# Reading the interface between a minibinder and a DUF1436 protein

The target, a DUF1436 domain-containing protein from Bacillota (possibly one domain of it): MEVVIIMGLFDKFKRKIPPMVQVFYNQDFGFLIVPNAVEKTMGCHISIEPTEKVMPDCSSDDLGNAVIRAIKIAKKIPKVDEKALSNYWKQTKYKGYIAFSRHFQAISIRVIGNELKIKRWVTDNKGYVPASDEEAQIISMKITDYELGLFIKRMFNIED

The starting design, a 70-residue minibinder: SRVIEVLKAIGSGQEDQVPEEMKDILKKVKKILKGVNVKYDDGPLNLGNISQKQLKELKKYVLKVRKEEQ

The two are predicted to dock like this:
Amino acid sequence: MEVVIIMGLFDKFKRKIPPMVQVFYNQDFGFLIVPNAVEKTMGCHISIEPTEKVMPDCSSDDLGNAVIRAIKIAKKIPKVDEKALSNYWKQTKYKGYIAFSRHFQAISIRVIGNELKIKRWVTDNKGYVPASDEEAQIISMKITDYELGLFIKRMFNIED
Amino acid sequence: SRVIEVLKAIGSGQEDQVPEEMKDILKKVKKILKGVNVKYDDGPLNLGNISQKQLKELKKYVLKVRKEEQ
Repeated sequence: MEVVIIMGLFDKFKRKIPPMVQVFYNQDFGFLIVPNAVEKTMGCHISIEPTEKVMPDCSSDDLGNAVIRAIKIAKKIPKVDEKALSNYWKQTKYKGYIAFSRHFQAISIRVIGNELKIKRWVTDNKGYVPASDEEAQIISMKITDYELGLFIKRMFNIED
Repeated sequence: SRVIEVLKAIGSGQEDQVPEEMKDILKKVKKILKGVNVKYDDGPLNLGNISQKQLKELKKYVLKVRKEEQ
């Protein structure tokens, strides 16, 4: 296996960790928009503050604005330690993450170059499982906040 | 590092493929991460619902193992 030789060059490119935001939706609660940062020791994503709640009957523009704000946070604060960790789901009525995950639909949004890579996360008995990359949607960052909000509503099967 | 490799195995559902020499690391990591939804998703791991205390403990363990790896 000659992955080591190739990794010298490609490892440099693979170490760029795209900024990530999660969006959670429940028809009674609304949207919970959660920026992520990379924990510097582990190299893993953790959820950080500030998180935003958007009402379930929000306009697509309001939703898109909130998501763009979270993306900006994720870009601006790329690396953190454990003090930054958010337990964002605790602002809901659900007592634990597993219960939360059974009642909220979820997507992840990654910024890759000038594009957004958007994936659904589905729940199982242990929490969320990301959909495969073949199911990811790729959209341009040049879209308006309104267009982004509308796209996200469609990902959650919300009728405008 | 070995701890990160073990975490990737947990997050991808491949714990049974962890080599025998790493089984002690696997046991320790699973103890630290009791109840945590670990996900490997085409990029960095996502630690889902880890607590701050669990993350501190995991980081301490990662650093300990890195010092031993030379």

The site spans a target strand carrying Cys44, His45 and Ile46, a loop bearing Thr41 and Met42, and a sheet surface with Arg110, Lys119 and Trp121. The binder meets it with two strands, their neighboring loops and its third helix.

All structures and binding outcomes here are computed, and none has been checked by experiment. Each variant puts one mutation into the parent sequence, the best design up to that point, and is compared with it.

## The second strand and third helix

Would L45Q strengthen the binder's grip on the target? No, predicted binding stays roughly where it was, and the parent sequence stands. Leu45, in the binder's second strand, hydrogen-bonds to the target's His45 backbone to backbone. Glutamine keeps that bond, which suggests the main chain does the important work here.

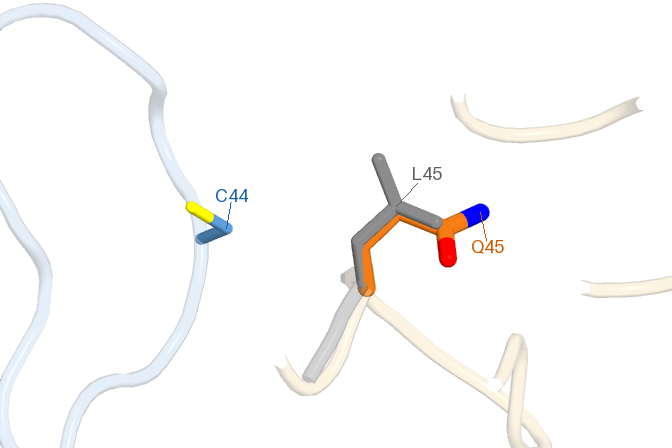
L45Q near the target's Cys44, with the old side chain in gray, the new one in orange and target residues in blue. Dashes in these pictures mark polar contacts in a single prediction; the text goes by what most predictions agree on, which may be fewer bonds.

Can you tell whether K59F affects binding? It seems to: predicted binding weakens sharply. Lys59, on the binder's third helix, lies against the target's Thr41 and Met42 and forms salt bridges with Glu39 and Glu82. Phenylalanine still touches both glutamates but offers them no positive charge, the likely reason for the loss.

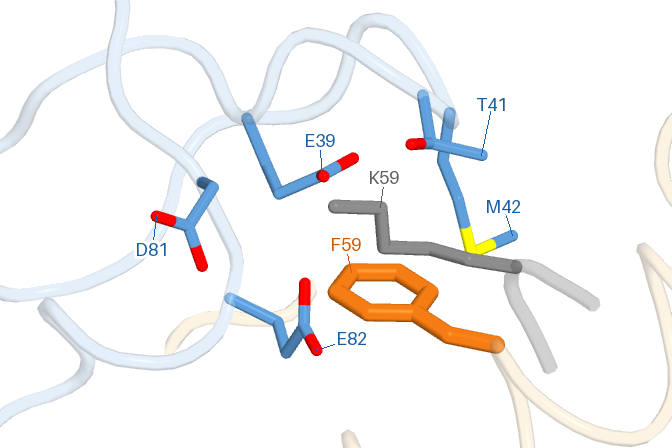
K59F with the target's Glu39, Thr41, Met42, Asp81 and Glu82.

How does L55I change affinity for the target? It probably lowers it, according to the prediction. The binder's Leu55, a helical turn earlier, rests on the target's Ile46 and Glu82. Isoleucine keeps both and adds Met42, so the contacts do not explain the decline. Its branching close to the backbone may suit the helix less well.

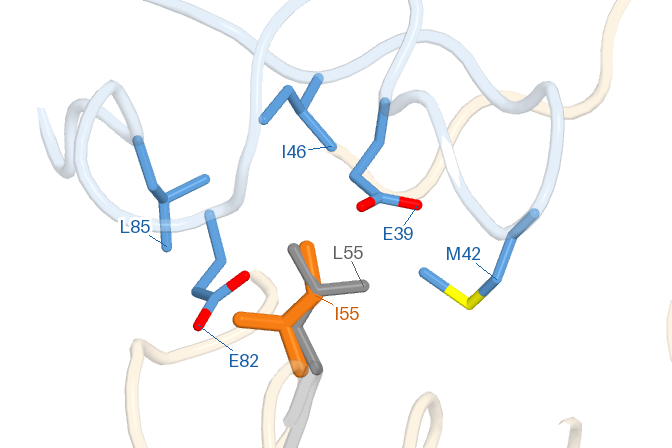
L55I among the target's Glu39, Met42, Ile46, Glu82 and Leu85.

## Around the ends of the second strand

Up, down or flat: where does N49Y take predicted binding? Down. Asn49, in the loop after the binder's second strand, nestles against the target's Trp89 and Tyr97. Tyrosine keeps Tyr97 but trades Trp89 for Trp121, while the binder's neighboring Ile50 loses the target's Leu85. The larger ring may unsettle the loop.

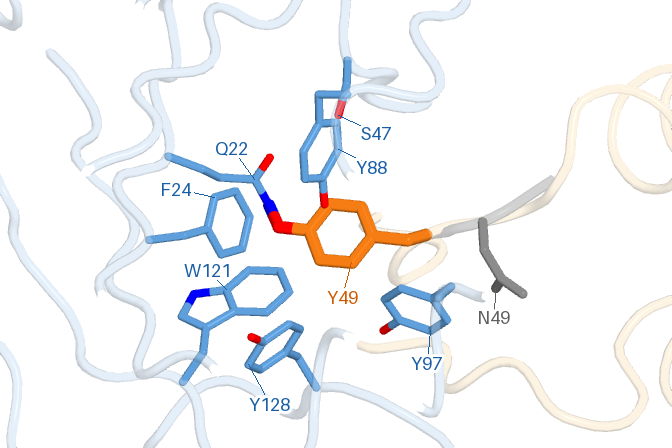
N49Y with target residues including Tyr88, Tyr97, Trp121 and Tyr128.

Would P44H tighten the binder's hold? Yes, it is predicted to, and this variant becomes the parent sequence. Pro44, early in the binder's second strand, touches the target's Ile17 and His45. Histidine keeps Ile17 and exchanges His45 for Pro18 and Arg110, while the binder's Leu47 gains the target's Ile46. Removing proline's backbone constraint may also help the strand settle.

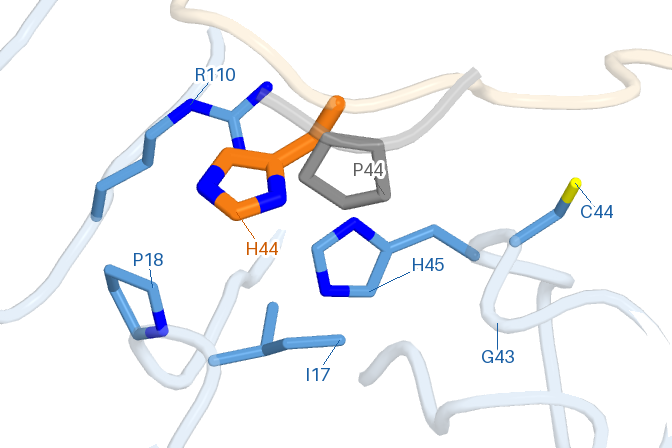
P44H with target residues including Ile17, Pro18, His45 and Arg110.

Does Q52P affect how the binder binds? It seems to: computed binding improves, so the mutation joins P44H in the parent sequence. Gln52, at the start of the binder's third helix, touches the target's Glu82 and hydrogen-bonds to its backbone. Proline gives up the bond but lies against both Glu82 and Leu85. Nearby, the binder's Gly48 gains a backbone hydrogen bond to the target's Ser47. A nonpolar side chain beside Leu85 may be worth more than the lost bond.

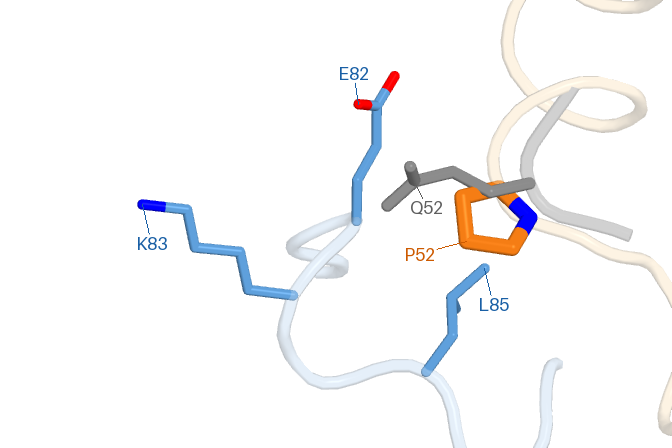
Q52P beside the target's Glu82, Lys83 and Leu85.

## Charged and nonpolar patches

What does D41N do to affinity? It is predicted to lower it. Asp41, in the binder's first strand, forms salt bridges with the target's Arg110 and Lys119, though it also sits near the like-charged Asp133. Asparagine keeps the contact with Pro130 and hydrogen-bonds to Lys119, but loses both bridges. The attraction to the basic pair apparently outweighs any repulsion.

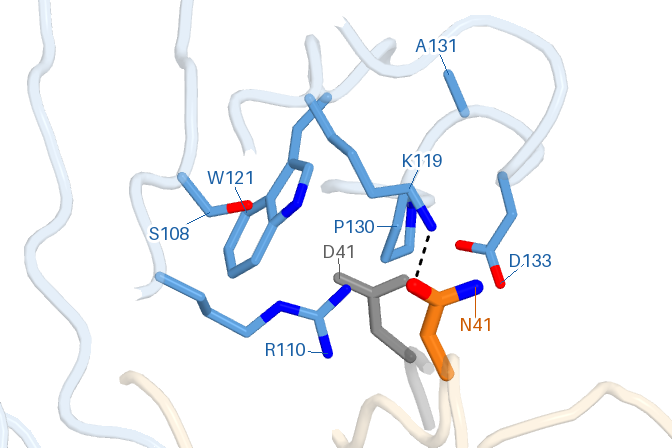
D41N with target residues including Arg110, Lys119, Pro130 and Asp133.

Is computed binding up, down or flat with L58K? Down, by a long way. Leu58, on the binder's third helix, presses against the target's Met42. Lysine finds no lasting partner, the binder shifts position, and its Ile4 loses Met42 too. A charged side chain probably disrupts the nonpolar cluster around this methionine.

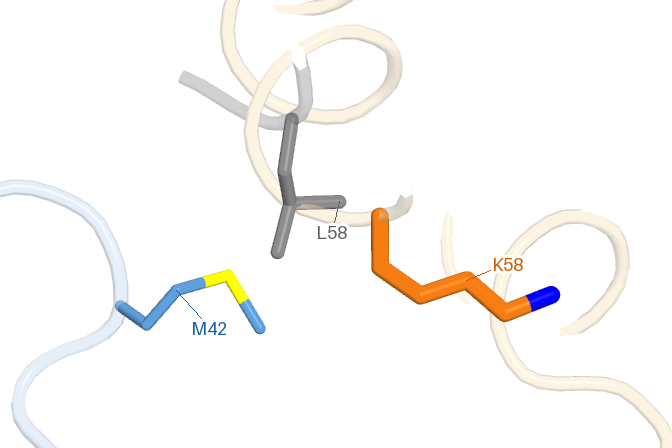
L58K beside the target's Met42.

## Along the second strand and into the loop

Would N46V strengthen the grip? Yes, predicted binding is stronger, and the mutation is added to the parent sequence. Asn46, in the binder's second strand, hydrogen-bonds to the target's Asn36 and touches His45. Valine drops the bond, keeps His45 and reaches Met20 and Trp121, while the binder's Asn49 gains a hydrogen bond to the target's Trp89. Valine favors strands and plausibly suits this nonpolar patch better than an amide does.

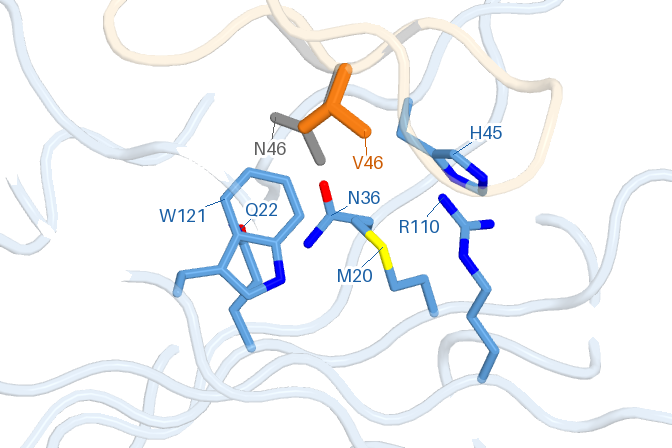
N46V with target residues including Met20, Asn36, His45 and Trp121.

Does L45F make a difference to binding? It seems to: predicted binding weakens greatly. The binder's Leu45 now touches the target's Cys44 as well as pairing with the His45 backbone. Phenylalanine keeps both, and although the binder's Asn49 loses its hydrogen bond to the target's Trp89, the contacts hardly explain so large a fall. Since glutamine is tolerated here, ring bulk is a possible cause.

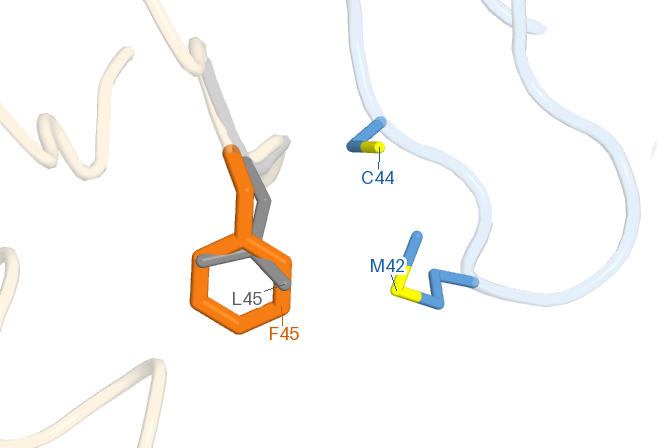
L45F near the target's Met42 and Cys44.

How does S51T change predicted affinity? It probably leaves it unchanged, and the parent sequence stays. Ser51, in the loop before the binder's third helix, only grazes the target's Leu85. Threonine does the same, so its extra methyl group seems to have little to work with.

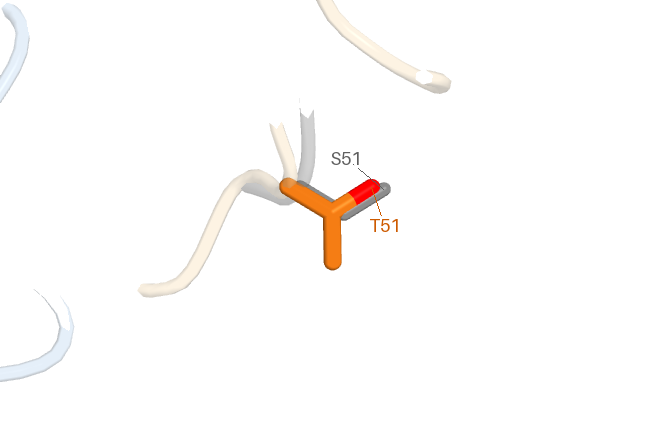
S51T, with no target residue close enough to be drawn.

Up, down or flat: how does predicted binding respond to L45W? Steeply down. Tryptophan preserves the strand's backbone bond to the target's His45 but loses leucine's contact with Cys44. On either side, the binder's His44 loses the target's Arg110 and its Val46 loses Met20. Together with the phenylalanine result, this suggests that a large ring fits poorly here.

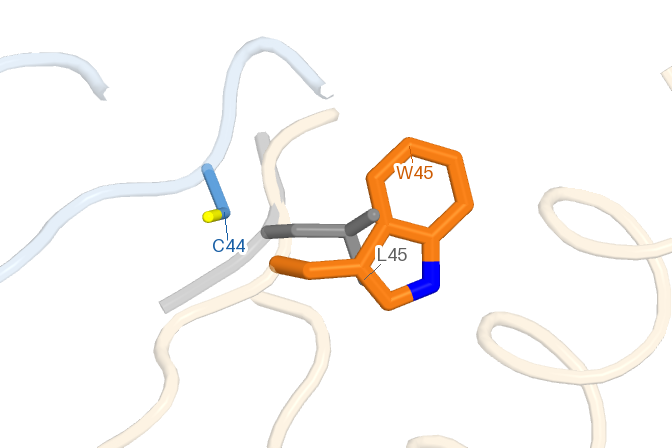
L45W near the target's Cys44.

## The third helix and first strand

Would P52M improve the binder's hold? No, modelled binding stays about level, so proline remains. Methionine at the start of the binder's third helix keeps proline's contacts with the target's Glu82 and Leu85 and adds Asp81, while the binder's Leu55 loses Leu85. The tie suggests that nonpolar contact matters more here than proline's rigidity.

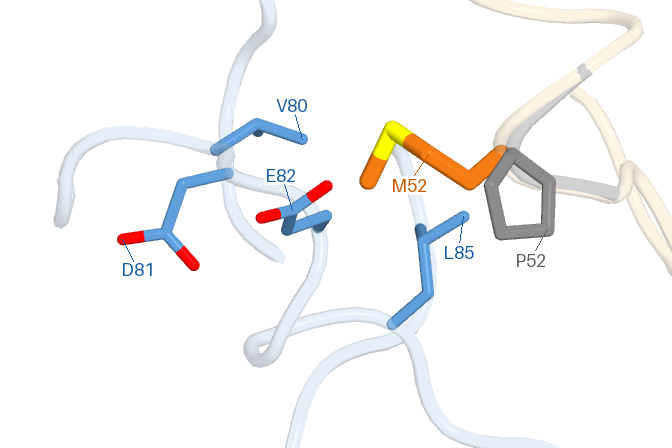
P52M with the target's Val80, Asp81, Glu82 and Leu85.

Can you tell whether D41I affects binding? It seems to: computed binding is far weaker. Replacing the binder's Asp41 removes the salt bridges to the target's Arg110 and Lys119, the backbone hydrogen bond to Arg110, and the contacts with Trp121 and Pro130. The binder shifts, leaving isoleucine touching only the target's Val129. Unlike asparagine, it cannot even hydrogen-bond to Lys119 through its side chain, which may explain the steeper loss.

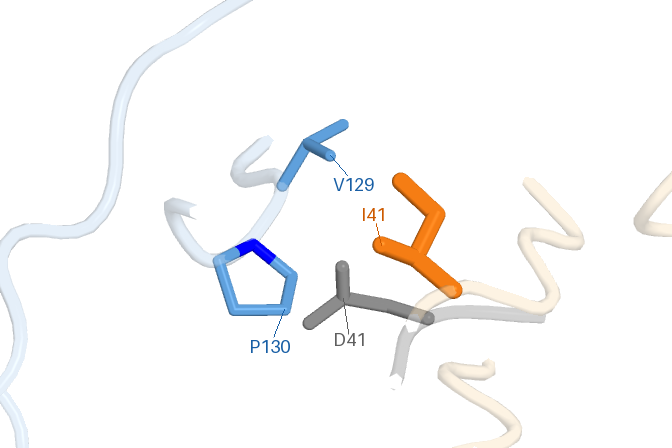
D41I near the target's Val129 and Pro130, with the old binder laid onto the new pose.

How does V62A change affinity? The prediction is that it lowers it. Val62, on the binder's third helix, covers the target's Thr41 and Met42. Alanine reaches only Met42, and the binder's Arg66 loses its hydrogen bond to the Thr41 backbone. The smaller side chain probably leaves this end of the helix loosely seated.

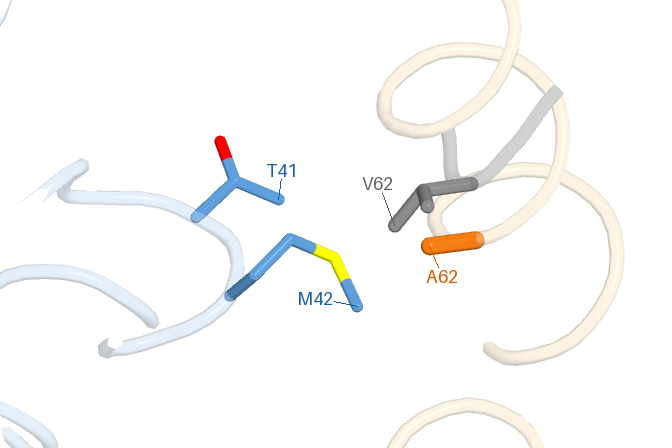
V62A against the target's Thr41 and Met42.

Does K59H send predicted binding up, down or leave it flat? Far down. In this parent sequence, the binder's Lys59 forms a salt bridge with the target's Glu39. Histidine hydrogen-bonds to Glu39 and touches Thr41, but is mostly uncharged at neutral pH. As with phenylalanine, losing the positive charge is the likely cost.

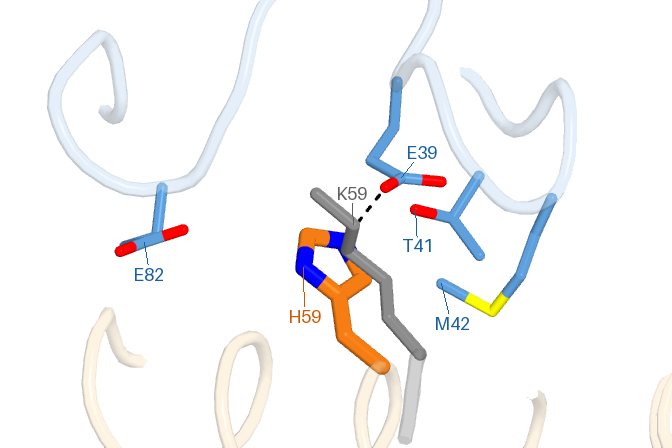
K59H with the target's Glu39, Thr41, Met42 and Glu82.

## What this target wants

The best design carries P44H, N46V and Q52P. It is predicted to bind far better than the starting design, and its interface is modelled with confidence.

Its sequence: SRVIEVLKAIGSGQEDQVPEEMKDILKKVKKILKGVNVKYDDGHLVLGNISPKQLKELKKYVLKVRKEEQ

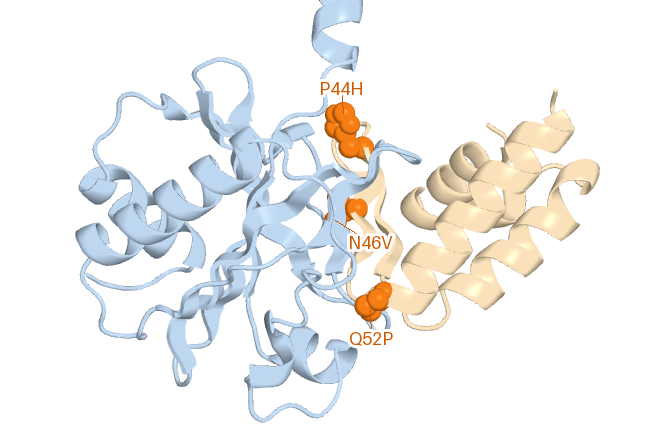
The final complex, with the target in pale blue, the binder in pale orange and the side chains that differ from the start as orange spheres.

The predictions favor keeping the binder's Asp41 against the target's Arg110 and Lys119, and its Lys59 against Glu39. Neutral replacements lower predicted binding at both positions, even when they still form hydrogen bonds.

Along the binder's second strand, they favor backbone pairing with the target's His45, histidine over proline at position 44, and valine at 46 facing the target's Met20 and Trp121. Binder position 45 accepts leucine or glutamine. In the following loop, asparagine is preferred at 49, while serine and threonine serve equally at 51.

On the binder's third helix, they favor proline or methionine at 52 beside the target's Leu85, leucine over isoleucine at 55, and the nonpolar Leu58 and Val62 around the target's Met42. The changes to avoid are large aromatic rings at binder positions 45 and 49, lysine at 58, a smaller side chain at 62, and loss of the charge at 41 or 59.